Side-chain substitutions in a minibinder against a DUF2147 protein

The target is a DUF2147 domain-containing protein from Pseudomonadota, with the sequence: MKASLVFRRSGGSMMLFVMGLFFAVVTHAQQVAADEIIGTWEADDGSVKLEMYKAGSEFEARLLYGNQVVESDNVTFKPDTKNPNPALRSRLLKNIVFLSGLHWEDDQWTGGSLYDGSTGRTYTCKVTIKEGQMHLRGYLGISALGQTKVFHRAKG

The starting minibinder has the sequence: MSKNFFDFKGGPINPKDLLAKYKTKKERKALLEEPKTSKDLDKALEDLTLEELNAFEKAALFILKKTKDPFLREQTKIYLSKVRKAKRKKNQ

Computed backbone of the complex, before any changes:
Amino acid sequence: MKASLVFRRSGGSMMLFVMGLFFAVVTHAQQVAADEIIGTWEADDGSVKLEMYKAGSEFEARLLYGNQVVESDNVTFKPDTKNPNPALRSRLLKNIVFLSGLHWEDDQWTGGSLYDGSTGRTYTCKVTIKEGQMHLRGYLGISALGQTKVFHRAKG
Amino acid sequence: MSKNFFDFKGGPINPKDLLAKYKTKKERKALLEEPKTSKDLDKALEDLTLEELNAFEKAALFILKKTKDPFLREQTKIYLSKVRKAKRKKNQ
């Protein structure tokens, strides 16, 4: 004697509910992953220290230290004398927003603008995080032809 | 003291390692992020030294030697043409 259990699934409503739960989980995981960039980072070679923060839907960074943008005392910031905009040339490079426009996409932060005050040049940039290390890549035109600087987390 | 914030002349750009990393069509397309306009790239290249332009030319030629991907090849040829144009301006 076998009991048979008839189970009927409401296909349309169950399908929509399952798809809704999957989308919510994926969206939450992407928000958590995107915020991983936030914090204070120091280049492994000691050449740059920055503070990454969320600015609306994008990410920005303030320059906390740069070995090519401080005087020989390693503390006093240089003015922004190489800036293409003459009106900005008298400002000090301390705490400028030198990274901007980074947005989370496909497991990385892309589409950023990187201003290098030591040369007055602006690059396109993107960021990845691998094993807790931030890889900041600056390039002109082709990402494959850029240079990457690696950062570890630091206290602010 | 003489090093740039991001040194495009130093340290190896190893295109072989980068090409191996970007194996899918989507990943290879991500290698080719353009400035907001072609004029922005032209202006940026004109600001480079001849030594920097030579380094970019060498790296672009290496990519063309090693890949058969037609999209990557086409975009790299356009880039190389722009680098060579900027080099010609420096030599005048």

All structures and effects on binding described here are computational predictions, not measurements.

The first candidate carries the binder substitutions D17E/K21Y and is predicted to improve binding, so it becomes the incumbent, the design on which further substitutions are made. Both positions lie in helix 1. K21 sits near the like charge of target K130, whereas Y21 hydrogen-bonds to target K126 and rests against A144. Neither acid at position 17 holds a steady contact. Relief of charge repulsion may contribute, although the two substitutions are not separated here.

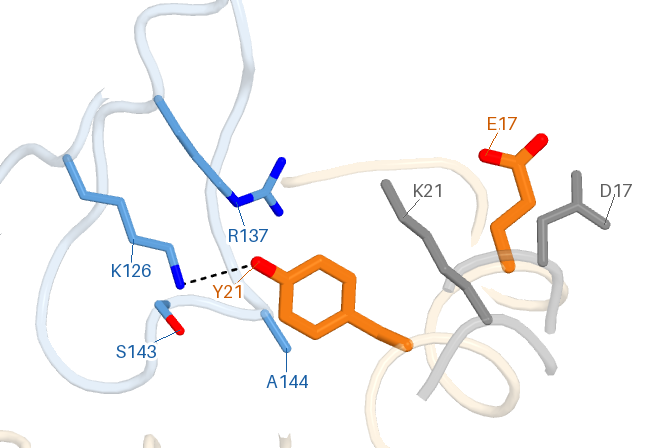
D17E/K21Y near target K126, R137, S143 and A144, with the old binder overlaid on the new pose, old side chains gray, new ones orange and target residues blue. The close-ups each come from a single predicted structure, whose polar contacts are dashed; the description keeps to bonds found in a majority of the models.

Q75F, in helix 5, is predicted to improve binding greatly. The glutamine only grazes target I142, while the phenylalanine packs against L145, probably because an aromatic ring suits this nonpolar patch better than an amide does. Binder P12 also gains contact with target L140 and a backbone hydrogen bond to G146, though some contacts elsewhere lapse. F75 is carried forward.

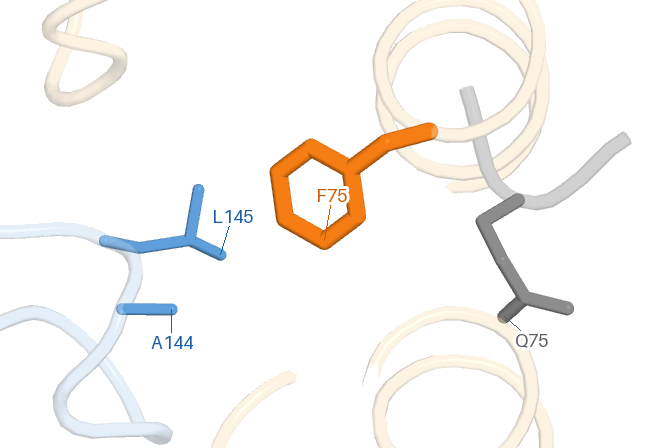
Q75F beside target A144 and L145, with the old binder overlaid on the new pose.

With P12H/E52Y, predicted binding is severely impaired. In the incumbent, the loop residue P12 lies against target L140 and L145, and E52 in helix 4 forms a salt bridge with target R121. The candidate cannot be placed reliably, so its contacts are unknown. Losing either the proline or the charge could be responsible.

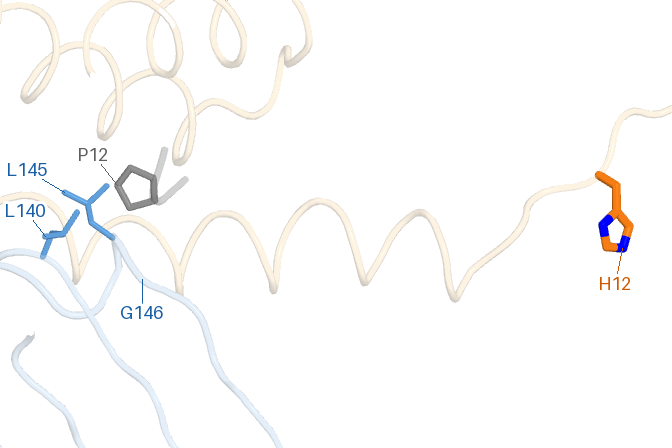
P12H overlaid on the earlier pose, with target L140, L145 and G146.

L48F, in the loop after helix 3, leaves predicted binding essentially unchanged. The leucine scarcely reaches target R121, and the larger ring lies against both R121 and L140. The added contact brings no evident benefit, and L48 stays.

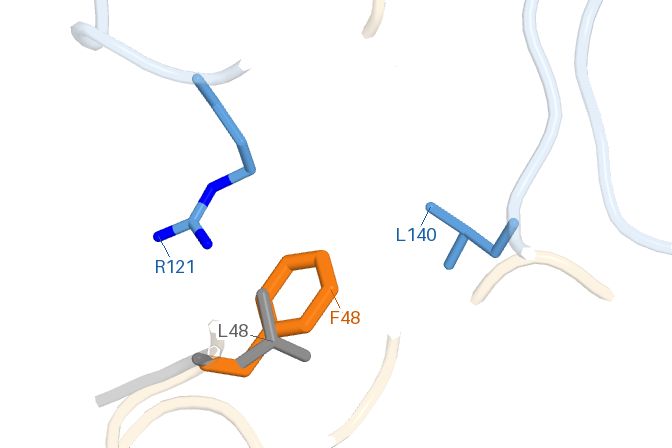
L48F beside target R121 and L140.

The pair P12L/Y79F is predicted to impair binding greatly. L12 still meets target L140 and L145 but lacks the backbone hydrogen bond to G146, and binder F8 loses touch with L140. In helix 5, F79 contacts target L145 as the tyrosine does. Proline's ring may hold the loop in a shape that leucine cannot maintain, though a cost from removing the tyrosine hydroxyl is not excluded.

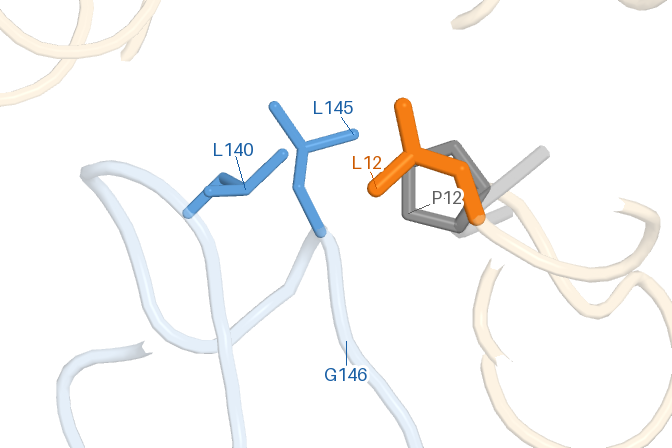
P12L with target L140, L145 and G146.

P12D/E34M brings a large predicted impairment. It removes the proline from target L140 and L145 and replaces a helix 2 glutamate that rests on target I142. No dependable pose emerges to explain the result, but a carboxylate at position 12 would plausibly be a poor neighbor for those leucines.

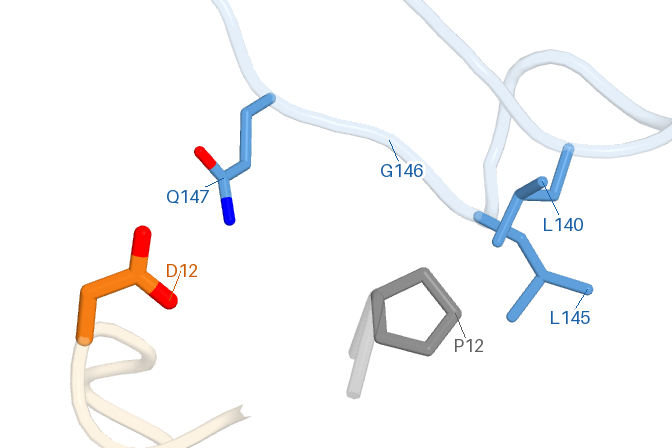
P12D overlaid on the earlier pose, with target L140, L145, G146 and Q147.

For K3H/P12W, the prediction is again sharply impaired binding. In the N-terminal loop, K3 has a backbone hydrogen bond with target Q68, whereas H3 only brushes S47, N67 and Q68. W12 keeps contact with target L140 and L145 but loses the bond to G146. Either loss may matter, and as with leucine, a nonpolar side chain at position 12 does not ensure that the backbone stays paired.

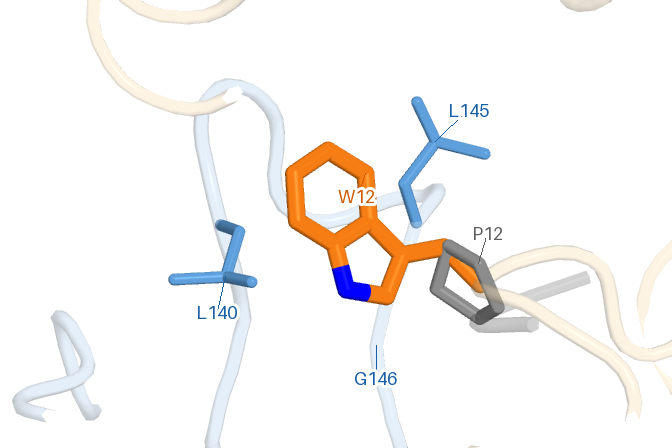
P12W with target L140, L145 and G146.

P12F/D47Q is predicted to impair binding, though less severely. F12 retains the backbone bond to target G146 and spreads over Y123, Y139, L140 and L145. In helix 3, Q47 lacks the backbone hydrogen bond that D47 makes with target R121. Binder L41 and L45 gain contact with target L140, while binder F8 and L18 lose packing. The preserved G146 bond may soften the penalty. Every replacement of P12 so far accompanies a decline, which suggests a preference for proline, although none is made alone.

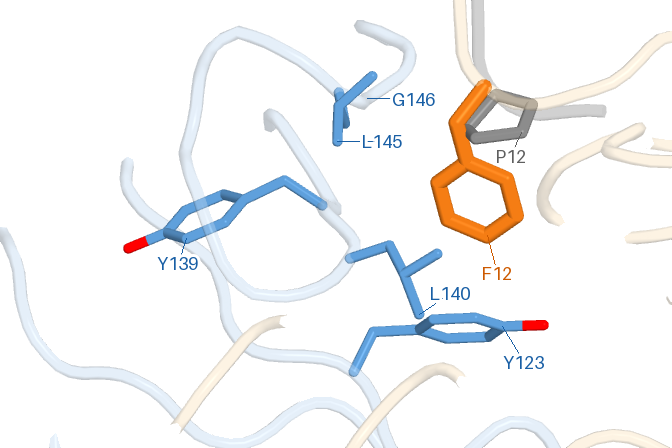
P12F among target Y123, Y139, L140, L145 and G146.

Combining two loop substitutions, S2Y/I13A strongly impairs predicted binding. S2 has a backbone hydrogen bond with target Q68, while Y2 merely skims D45, N67 and Q68. Shortening I13 to alanine removes its packing against target L145, and neighboring binder P12 loses contact with L140. The loop may be loosened at both places, and the cost cannot be assigned to either one.

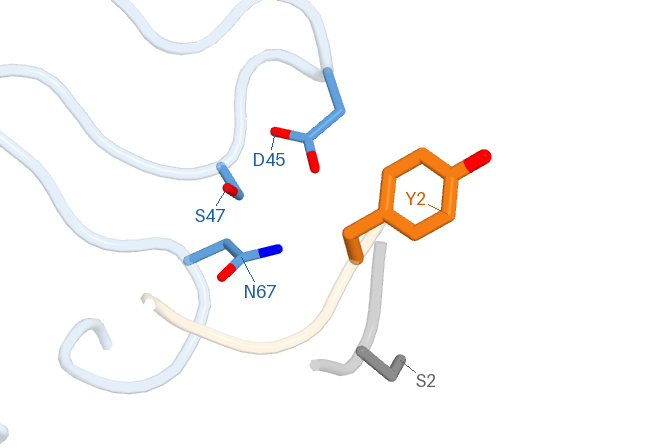
S2Y near target D45, S47 and N67, with the old binder overlaid on the new pose.

E17D/L48F is expected to impair binding. In the incumbent, E17 now forms a salt bridge with target R137. D17 keeps it and adds a hydrogen bond to the backbone of target T148. F48 meets target L140, which binder F56 no longer touches. Because L48F alone is neutral, the shorter acid or the combination is implicated, but the contacts of D17 do not explain why.

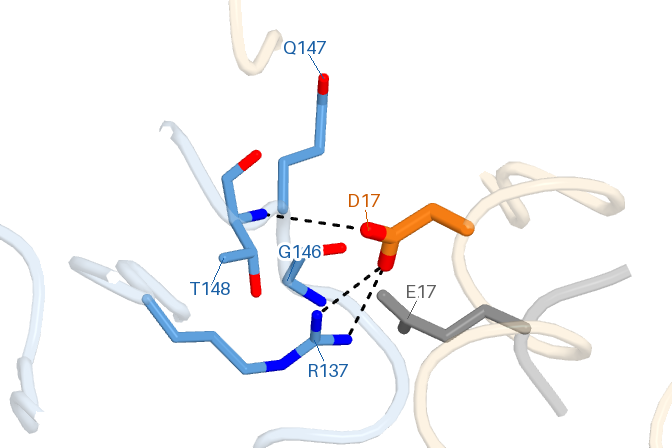
E17D with target R137, G146, Q147 and T148.

Y21K/P35I is predicted to improve binding and becomes the incumbent. Y21 has no steady target contact by this stage, nor does the restored lysine. In helix 2, I35 lies against target I142, as the proline does. Isoleucine might suit the helix or its nonpolar neighbor better, but the contacts offer no clear explanation and neither substitution is isolated. Binder I13 and L18 lose packing, and P12 loses its bond to target G146, so that bond appears dispensable when proline is present.

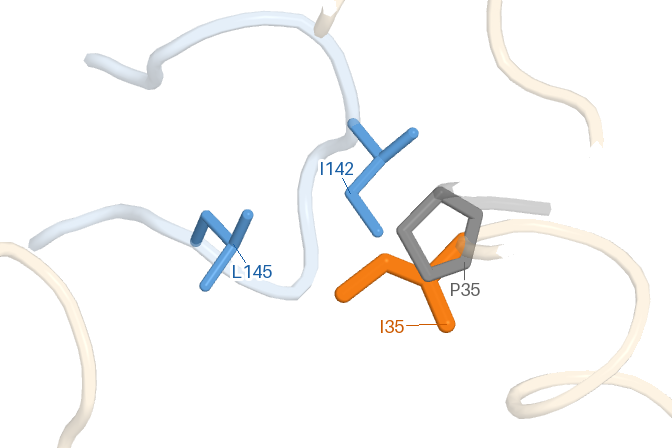
P35I beside target I142 and L145.

K3Y has no appreciable effect on predicted binding and is not retained. K3 now only brushes target S47, N67 and Q68, and the tyrosine just reaches Q68. Although binder F5 gains contact with target D116, position 3 seems too peripheral to reward a ring.

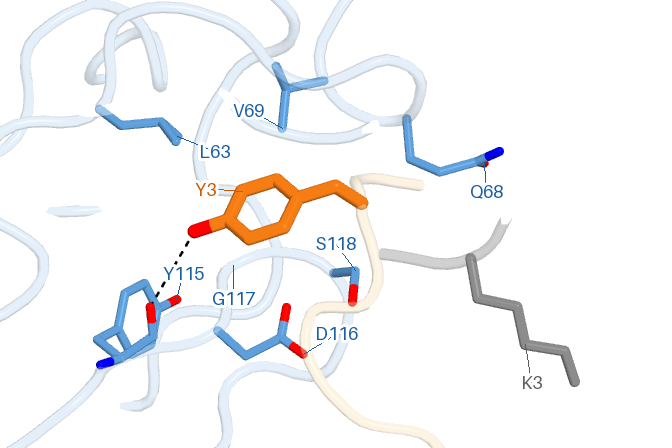
K3Y with target residues including Q68, V69 and D116, the old binder overlaid on the new pose.

Modelled binding is impaired by F8H/L18F. The loop residue F8 lies against target Y123, G146 and Q147, whereas H8 finds no lasting contact. Its neighbors shift as well: binder F5 leaves target V48 and F98 for R137 and G138, and binder F6 exchanges target L114 for Y139. Position 18 in helix 1 hardly reaches target A144 with either side chain. The more polar histidine may therefore unseat the aromatic loop, though it is not tested alone.

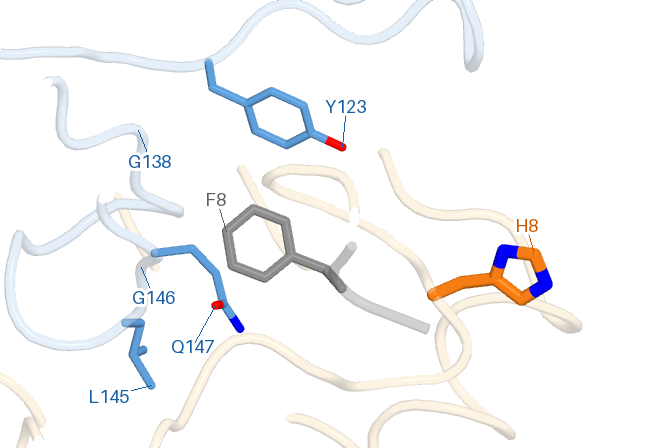
F8H among target Y123, G138, L145, G146 and Q147.

F5Y is predicted to make little difference to binding, and F5 is kept. Both rings contact target V48 and F98, but the tyrosine trades L114 and L136 for D116. The site apparently tolerates a hydroxyl without rewarding it.

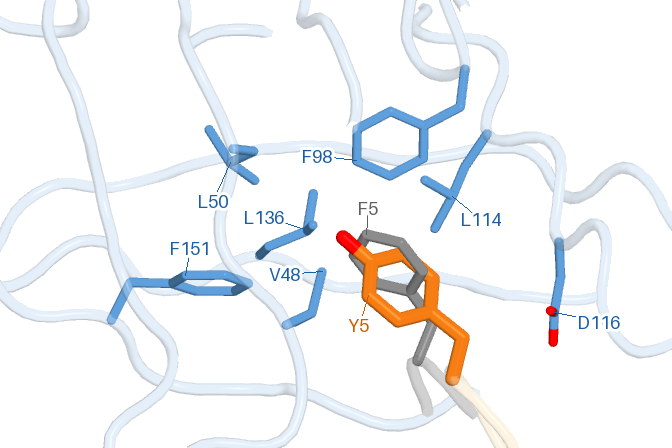
F5Y among target residues including V48, F98, L114, D116 and L136.

The candidate L41Y/F56R is predicted to impair binding. In helix 3, L41 touches target L145, and the bulkier tyrosine extends to L140 and I142 as well. In helix 4, F56 rests on target L140, while R56 has no stable partner on the target. Binder P12 and D40 lose their respective contacts with target L140 and G141, suggesting disturbed packing around this target loop.

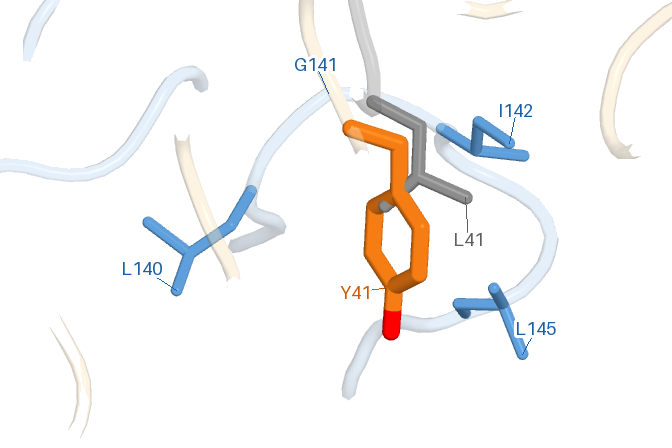
L41Y with target L140, G141, I142 and L145.

F56R alone leaves predicted binding about level, and the incumbent stands. The arginine only grazes target L140, on which the phenylalanine rests. Binder P12 and D47 lose contacts while F5 and L41 gain others. The ring at position 56 thus seems dispensable, and the preceding impairment points to L41Y, by itself or together with R56, perhaps through crowding.

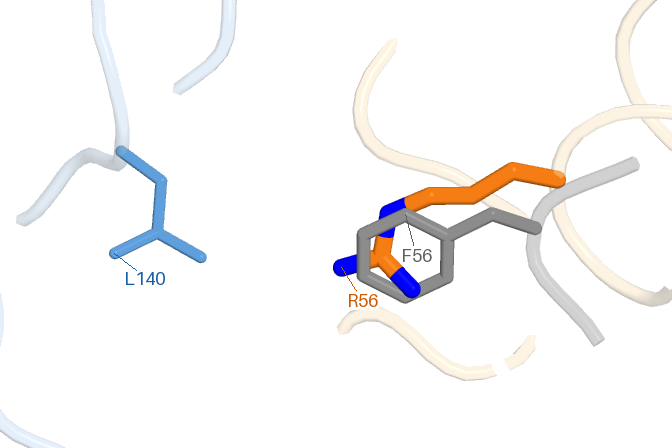
F56R beside target L140.

The best design of the series carries D17E/P35I/Q75F, with position 21 back to lysine, and is predicted to bind far better than the start, through a confidently modelled interface. Its sequence is: MSKNFFDFKGGPINPKELLAKYKTKKERKALLEEIKTSKDLDKALEDLTLEELNAFEKAALFILKKTKDPFLREFTKIYLSKVRKAKRKKNQ

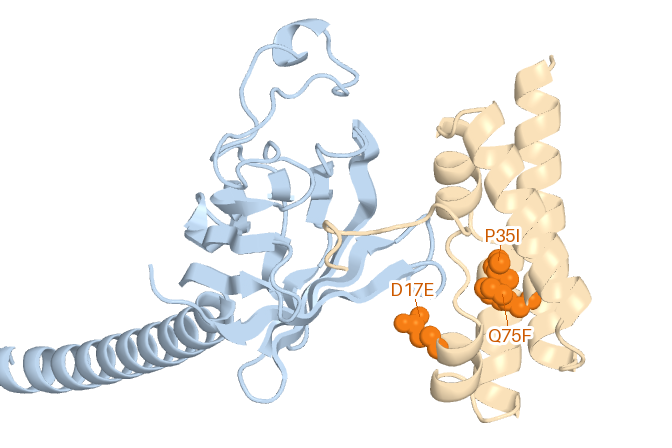
The whole final complex, with the target pale blue, the binder pale orange and side chains that differ from the start as orange spheres.

The predictions favor a binder that covers two largely nonpolar regions of this target. One is the loop bearing target L140, I142 and L145, which is met by binder residues including P12, I35, L41, A44, F75 and Y79. Phenylalanine at position 75 is the best-supported choice, since it gives a large predicted gain alone. Paired substitutions suggest proline at 12, isoleucine at 13 and 35, and leucine over tyrosine at 41. The other region is the strand surface around target V48, F98, L114 and Y123, where the predictions favor the aromatic run of binder F5, F6 and F8, with tyrosine acceptable at 5.

Around these regions, binder E17 and E52 pair with target R137 and R121, and binder S2, D7 and D47 take part in backbone hydrogen bonds. Glutamate appears preferable to aspartate at 17, while the other polar positions are not tested singly. The predictions argue against replacing P12, shortening I13 or placing histidine at 8, with the caution that each change is seen only alongside another. Added contact is not in itself a guide, since the larger ring at position 48 touches more of the target without improving predicted binding.